Researcher: The target is Mut7-C RNAse domain-containing protein.

Target sequence: MASPEETAIVLDVMCGGLRTILRMVGYDTAYALERGIEADDEIRALAESEGRVLCTRDASLAESTENAVLLRTTDTDEQLAELAAAGFELELTEPRRNSVCNGPVAELSSDDSTPEYAPDPADRRCWRCRDCGQVYWRGSHWDDVAARLKSL

Starting minibinder: SRLEIIYKLYQIYKKLNEADKKLFEKLLRYFAKKAKKTDDEEKAEEIFQDFLDMAEEMYKANFQQ

Here is the predicted structure of the unmutated complex.
Amino acid sequence: MASPEETAIVLDVMCGGLRTILRMVGYDTAYALERGIEADDEIRALAESEGRVLCTRDASLAESTENAVLLRTTDTDEQLAELAAAGFELELTEPRRNSVCNGPVAELSSDDSTPEYAPDPADRRCWRCRDCGQVYWRGSHWDDVAARLKSL
Amino acid sequence: SRLEIIYKLYQIYKKLNEADKKLFEKLLRYFAKKAKKTDDEEKAEEIFQDFLDMAEEMYKANFQQ
Repeated sequence: MASPEETAIVLDVMCGGLRTILRMVGYDTAYALERGIEADDEIRALAESEGRVLCTRDASLAESTENAVLLRTTDTDEQLAELAAAGFELELTEPRRNSVCNGPVAELSSDDSTPEYAPDPADRRCWRCRDCGQVYWRGSHWDDVAARLKSL
Repeated sequence: SRLEIIYKLYQIYKKLNEADKKLFEKLLRYFAKKAKKTDDEEKAEEIFQDFLDMAEEMYKANFQQ
């Protein structure tokens, strides 16, 4: 059983389609290529040193890594179904992580100001990334991902 | 076709924010190396389709509002 509160993830290069969705669910999700890592031994070392579950399509790498999930498919929705079958919780509840940078987010108060691209917090709930400052809200992309996850 | 996939990849790249353009460029290098290791056109097309699928997920997150 894996949950966003207890489980950190690292994605192999070929599992990059999961990156933003797993972060939206709330998983602390490292992506090997964002770390500048491609080699199997470096990916395994990252997984083991940071205590992350490795998601990979490479059977050799999965076999040689202490905590790994081997994903057999390339389609993102099929990979999500494989993770659900492996016991990963995949439900959107509220924003906990920046889907692009992996940083934690904190909810803004109704009195806070937001950039022009974002709604007024008095009108919609907003969250701000503590690492990069990006503002998020639950809009149409959030709803689309929620629907994709329910249909698994 | 591979040409159609490459066209779609380019259209996505143009629309990404700067941070995601940098990640896209790393993906391009990775997939280009992978495709160069095969002379099989069908395998090369599959490799670029995998890249396109990842790029499409990246693009969807760029319009996260």

Modeller: All structures and outcomes here are computed, not measured.

Researcher: If the binder takes Lys26 to Met, Phe31 to Trp and Lys60 to Gln, is predicted binding stronger or weaker?

Modeller: Weaker, so the starting design remains the parent we build on. In helix 2, Met26 and Trp31 still meet target Leu33 and Met14, while Gln60 removes a positive charge near target Arg148. Binder Asp20, however, loses its salt bridge to target Arg19, which may outweigh that relief.

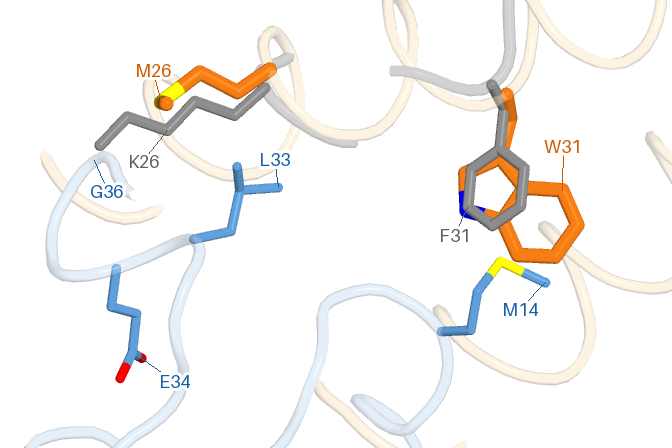
Lys26 to Met and Phe31 to Trp near target Leu33 and Met14, with old side chains gray, new ones orange and target residues blue. In every panel, a dashed line is a polar contact in that particular model; a bond that most other predictions lack is treated as absent in the text.

Researcher: Are Asp50 to Asn and Phe63 to Ile bad news for binding?

Modeller: The predicted news is neutral, and the parent stays. Asn50, in helix 3, keeps target Met14 but loses Thr74. Loop residue 63 gives up only a glancing contact with target His141.

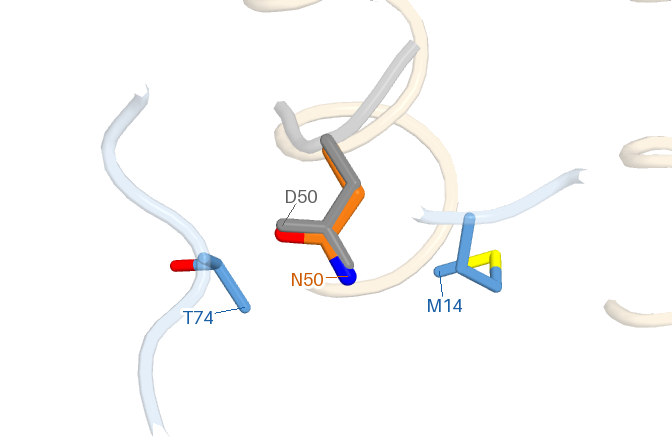
Asp50 to Asn beside target Met14 and Thr74.

Researcher: Is Asp20 to Glu with Ala61 to Gly a downgrade?

Modeller: No, a predicted upgrade, and both carry forward. The longer Glu20 trades the bridge to target Arg19 for contact with Val100. Gly61 leaves target Thr20, and binder Met58 settles against target Gly16, Arg19 and Thr20. Removing a methyl group may let helix 3 sit closer, though neither replacement is tested alone.

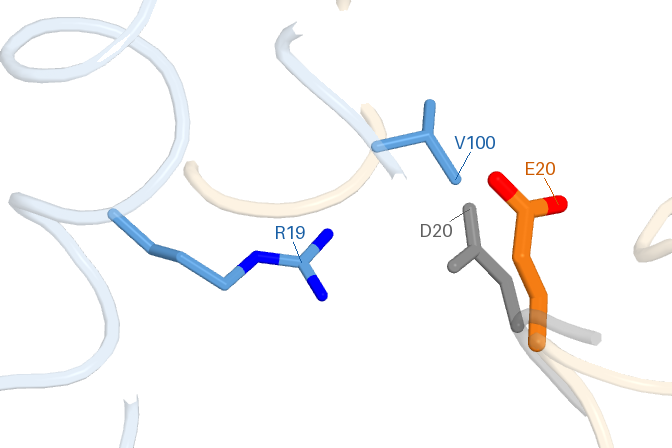
Asp20 to Glu beside target Arg19 and Val100.

Researcher: Which way does affinity move with Glu18 to Pro, Leu27 to Glu, Tyr59 to Leu and Asn62 to Glu?

Modeller: Downward in the prediction, so the parent stands. Glu27 adds a salt bridge to target Arg19 and a hydrogen bond to Tyr31, but binder Met54 and Met58 lose some packing. The other replaced positions have little target contact, although proline could disturb helix 2.

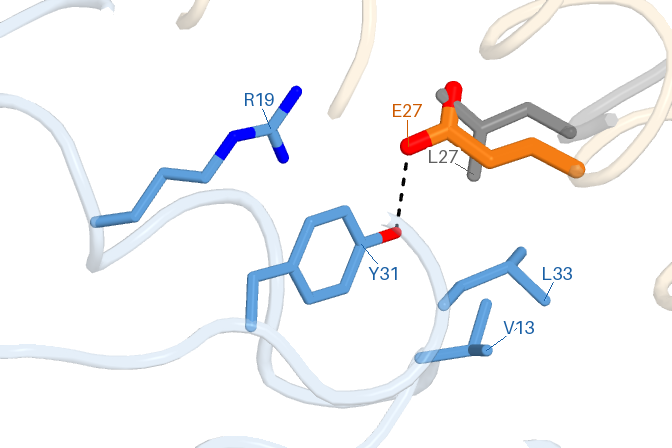
Leu27 to Glu among target Arg19, Tyr31 and Leu33.

Researcher: Do Leu27 to Val, Tyr30 to Met and Glu57 to His improve on the parent?

Modeller: No, predicted binding declines sharply. Val27 still touches target Leu33, but Met30 loses the tyrosine's contact with target Glu38. In helix 3, His57 offers target Arg148 a hydrogen bond in place of a salt bridge, plausibly a poorer match for a positive charge.

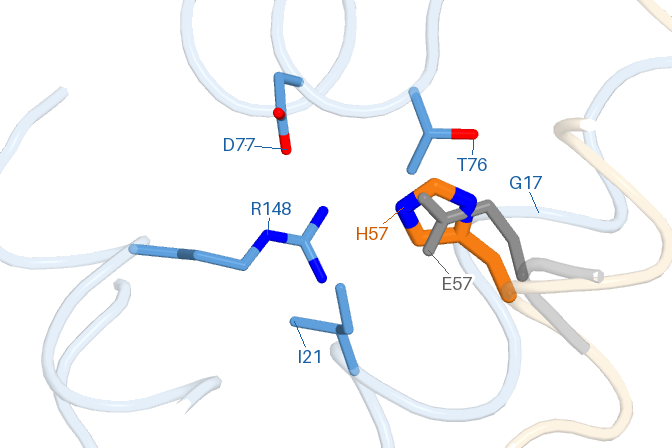
Glu57 to His near target Gly17, Thr76 and Arg148.

Researcher: Would Met54 to Arg, Glu57 to Thr, Lys60 to Gln and Asn62 to His make a stronger or weaker binder?

Modeller: Far weaker by prediction, with no reliable placement on the target. The parent's contacts suggest why: Arg54 puts a charge where methionine lies against target Met14 and Gly16, and Thr57 cannot form a salt bridge with target Arg148.

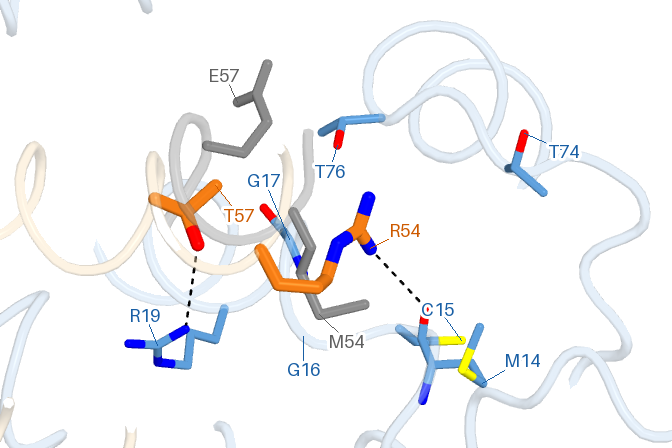
Met54 to Arg and Glu57 to Thr with target Met14, Gly16 and Thr76.

Researcher: Are Tyr30 to His, Glu57 to Lys and Asn62 to Ala bad news?

Modeller: Yes, modelled binding suffers badly, and the binder's position becomes uncertain. Lys57 would probably repel target Arg148, while His30 offers target Val13 and Met14 a smaller, more polar ring.

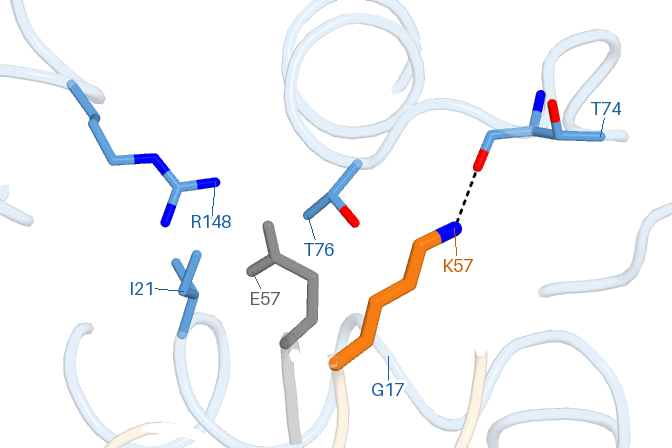
Glu57 to Lys with target Gly17, Thr76 and Arg148.

Researcher: Should Lys26 to Gln, Glu57 to Asp, Phe63 to Tyr and Gln65 to Met count as a downgrade?

Modeller: Yes, a large predicted one, without a trustworthy bound structure. Asp57 keeps the charge but may be too short to reach target Arg148. The replacements could also disturb Lys26's contact with target Leu33 or Gln65's backbone bond to target Ser140.

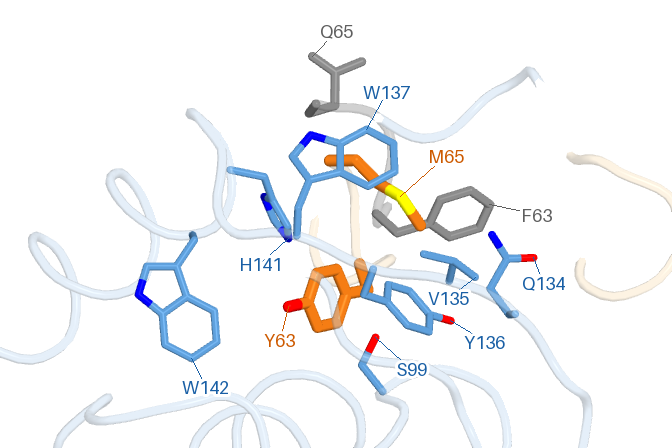
Gln65 to Met and Phe63 to Tyr with target Tyr136, Trp137 and His141.

Researcher: Where does affinity go with Met58 to Arg and Phe63 to Glu?

Modeller: Steeply downward in the prediction, with no dependable docking. The parent's Met58 rests on target Gly16, Arg19 and Tyr31, so arginine there would bring like charges together. Phe63 has no stable contact to lose, making position 58 the likelier cause.

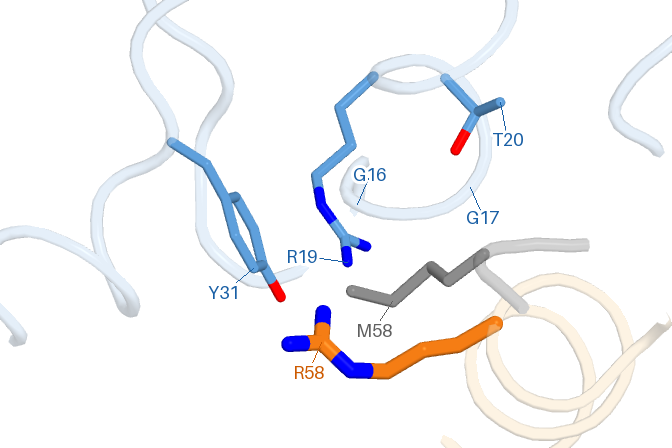
Met58 to Arg with target Gly16, Arg19 and Tyr31.

Researcher: Does the round with Arg2 to Leu, Ala19 to Lys, Met54 to Ile and Gln64 to Asn improve binding?

Modeller: Yes, predicted binding improves, and this becomes the parent. Branched, nonpolar Ile54 keeps target Met14 and Gly16, and Asn64 lies more fully against target Trp137. Binder Phe31 also gains target Val13. Leu2 and Lys19 make little or no contact, so a better fit at 54 or 64 is plausible but unproven.

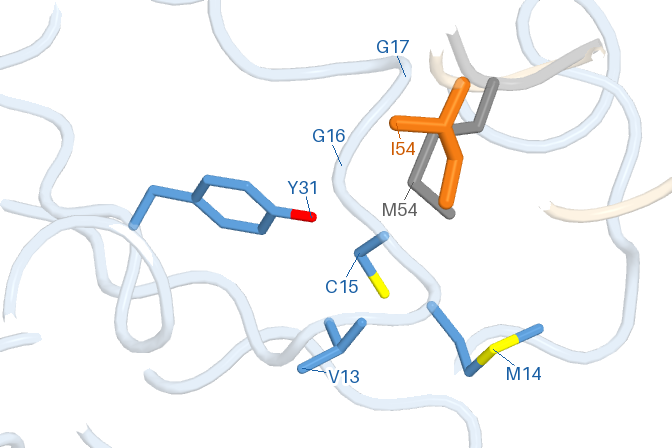
Met54 to Ile beside target Met14 and Gly16.

Researcher: With Lys26 to Ala, Leu27 to Val, Asp50 to Glu and Glu57 to His, is the binder stronger or weaker?

Modeller: Much weaker, as modelled. Ala26 loses a hydrogen bond to the backbone of target Glu34, and His57 again forfeits the salt bridge to target Arg148. Glu50 gains one with target Arg57, apparently too little compensation, especially as like charges approach elsewhere.

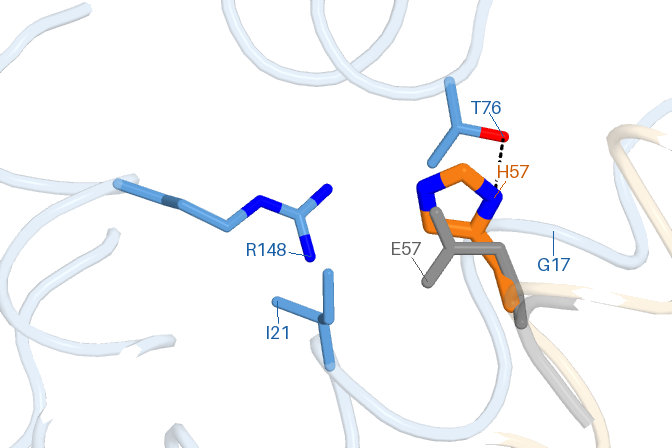
Glu57 to His beside target Thr76 and Arg148.

Researcher: Do Leu23 to Arg, Phe31 to Gly, Glu57 to Tyr and Lys60 to Tyr spell bad news?

Modeller: Yes, expected binding suffers greatly, and no convincing complex emerges. Gly31 removes the ring covering target Val13 and Met14, Tyr57 removes the acid facing target Arg148, and Arg23 might repel target Arg19. Any could contribute.

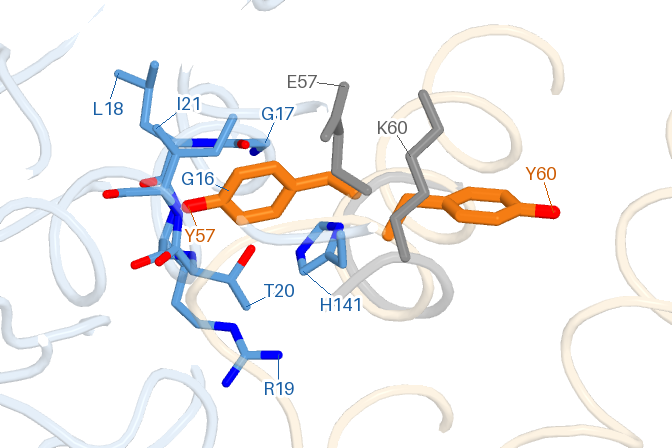
Glu57 to Tyr and Lys60 to Tyr, laid onto the parent's pose, near target Gly17, Thr20 and His141.

Researcher: Is Glu20 to Arg with Lys26 to Arg a step down from the parent?

Modeller: Yes, a predicted downgrade. Arg26 keeps its contacts and adds a hydrogen bond to the backbone of target Leu33. The charge reversal at 20 removes the parent's salt bridge to target Arg19, and binder Phe31 slips off target Val13. These losses may explain the decline.

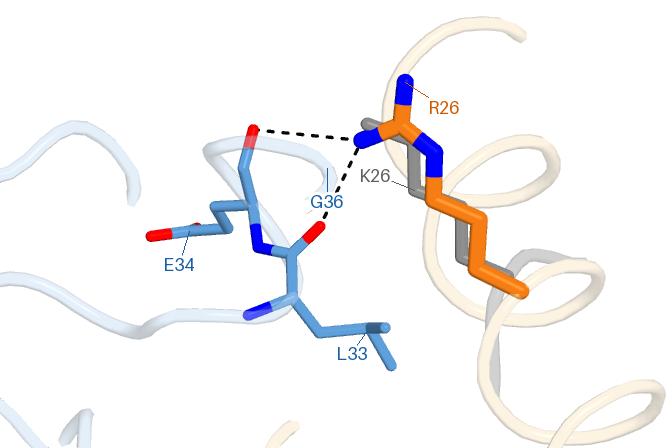
Lys26 to Arg beside target Leu33 and Glu34.

Researcher: Which direction does affinity take with Leu27 to Glu, Asp53 to Gln and Phe63 to Glu?

Modeller: Upward, as computed, and all three join the parent. Glu27 hydrogen-bonds to target Tyr31 while retaining Leu33. Glu63 touches target Val100 as well as His141, and Gln53 removes a negative charge near target Asp75. Both glutamates also appear in earlier losing rounds, so a combination's result need not describe each member.

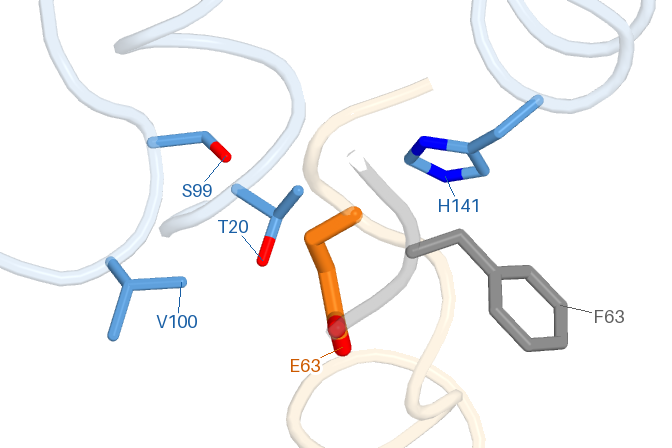
Phe63 to Glu near target Val100 and His141.

Researcher: Is binding improved by Glu27 to His, Tyr30 to Glu and Glu63 to Gln?

Modeller: No, predicted binding declines. His27 preserves its contacts, but Gln63 loses target Val100. Glu30 abandons target Val13 and Met14 and sets an acid beside target Glu38, probably a poor exchange for an aromatic ring.

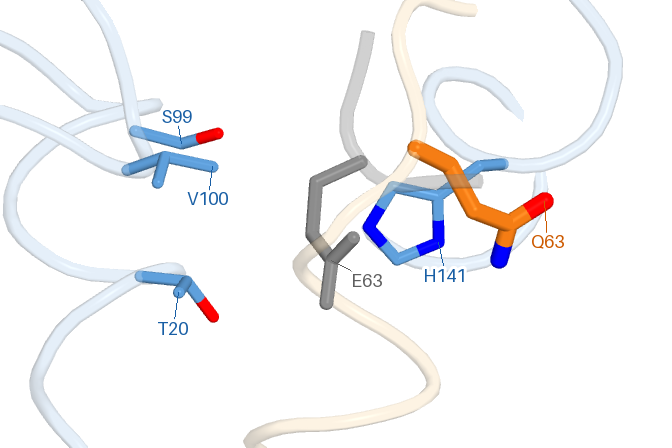
Glu63 to Gln near target Val100 and His141.

Researcher: Would Lys33 to Ser, Ile54 to Met, Asn64 to Tyr and Gln65 to Ala give stronger or weaker binding?

Modeller: Far weaker in the prediction. Ser33 loses the salt bridge to target Glu38, and Met54 retains only target Gly16. Tyr64 keeps target Trp137 but loses the hydrogen bond to Val135, while Ala65 loses those to target Ser140, His141 and Trp142. The interface appears to loosen in several places together.

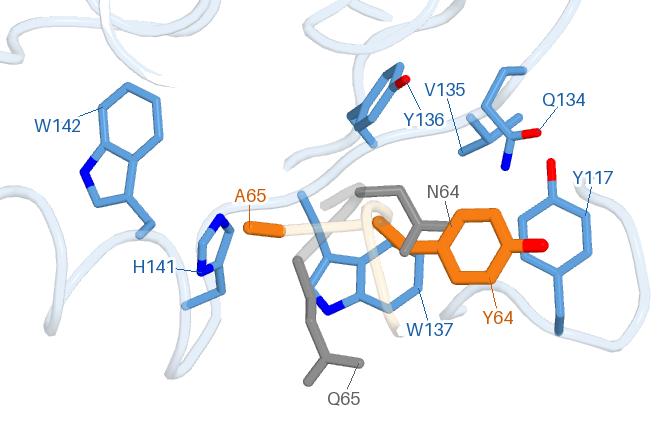
Gln65 to Ala and Asn64 to Tyr near target Val135, Trp137 and His141.

Researcher: Which design is best overall?

Modeller: The current parent, predicted to bind far better than the start, with a confidently modelled interface. It carries Arg2 to Leu, Ala19 to Lys, Asp20 to Glu, Leu27 to Glu, Asp53 to Gln, Met54 to Ile, Ala61 to Gly, Phe63 to Glu and Gln64 to Asn.

Its sequence: SLLEIIYKLYQIYKKLNEKEKKLFEKELRYFAKKAKKTDDEEKAEEIFQDFLQIAEEMYKGNENQ

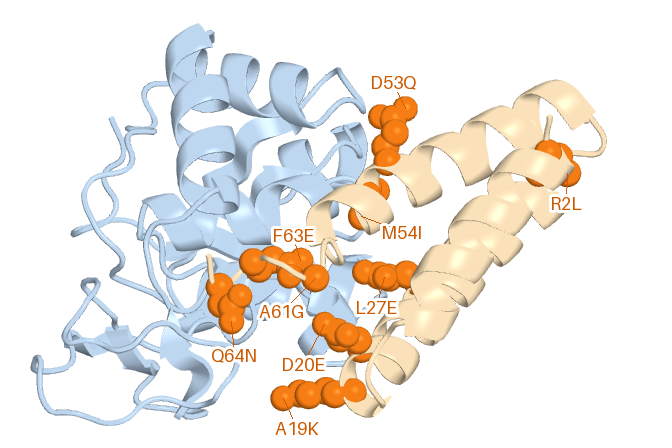
The final complex, with the target pale blue, the binder pale orange and side chains that differ from the start as orange spheres.

Researcher: What does this target want from a binder?

Modeller: In helix 3, the predictions favor Glu57 opposite target Arg148, with nonpolar Ile54 and Met58 around target Gly16. In helix 2, they favor aromatic Tyr30 and Phe31 over target Val13 and Met14, Glu27 hydrogen-bonded to target Tyr31, and Lys33 paired with target Glu38. The favored tail has a small residue at 61, Glu63 beside target His141, and polar Asn64 and Gln65 bonding along the target backbone between Val135 and Trp142.

They disfavor arginine at binder positions 54 and 58, an acid at 30, and cutting back the side chains at 31, 33 or 65. Every round that replaces Glu57 fares far worse, even with aspartate. Because replacements always come in groups, each of these preferences remains an inference.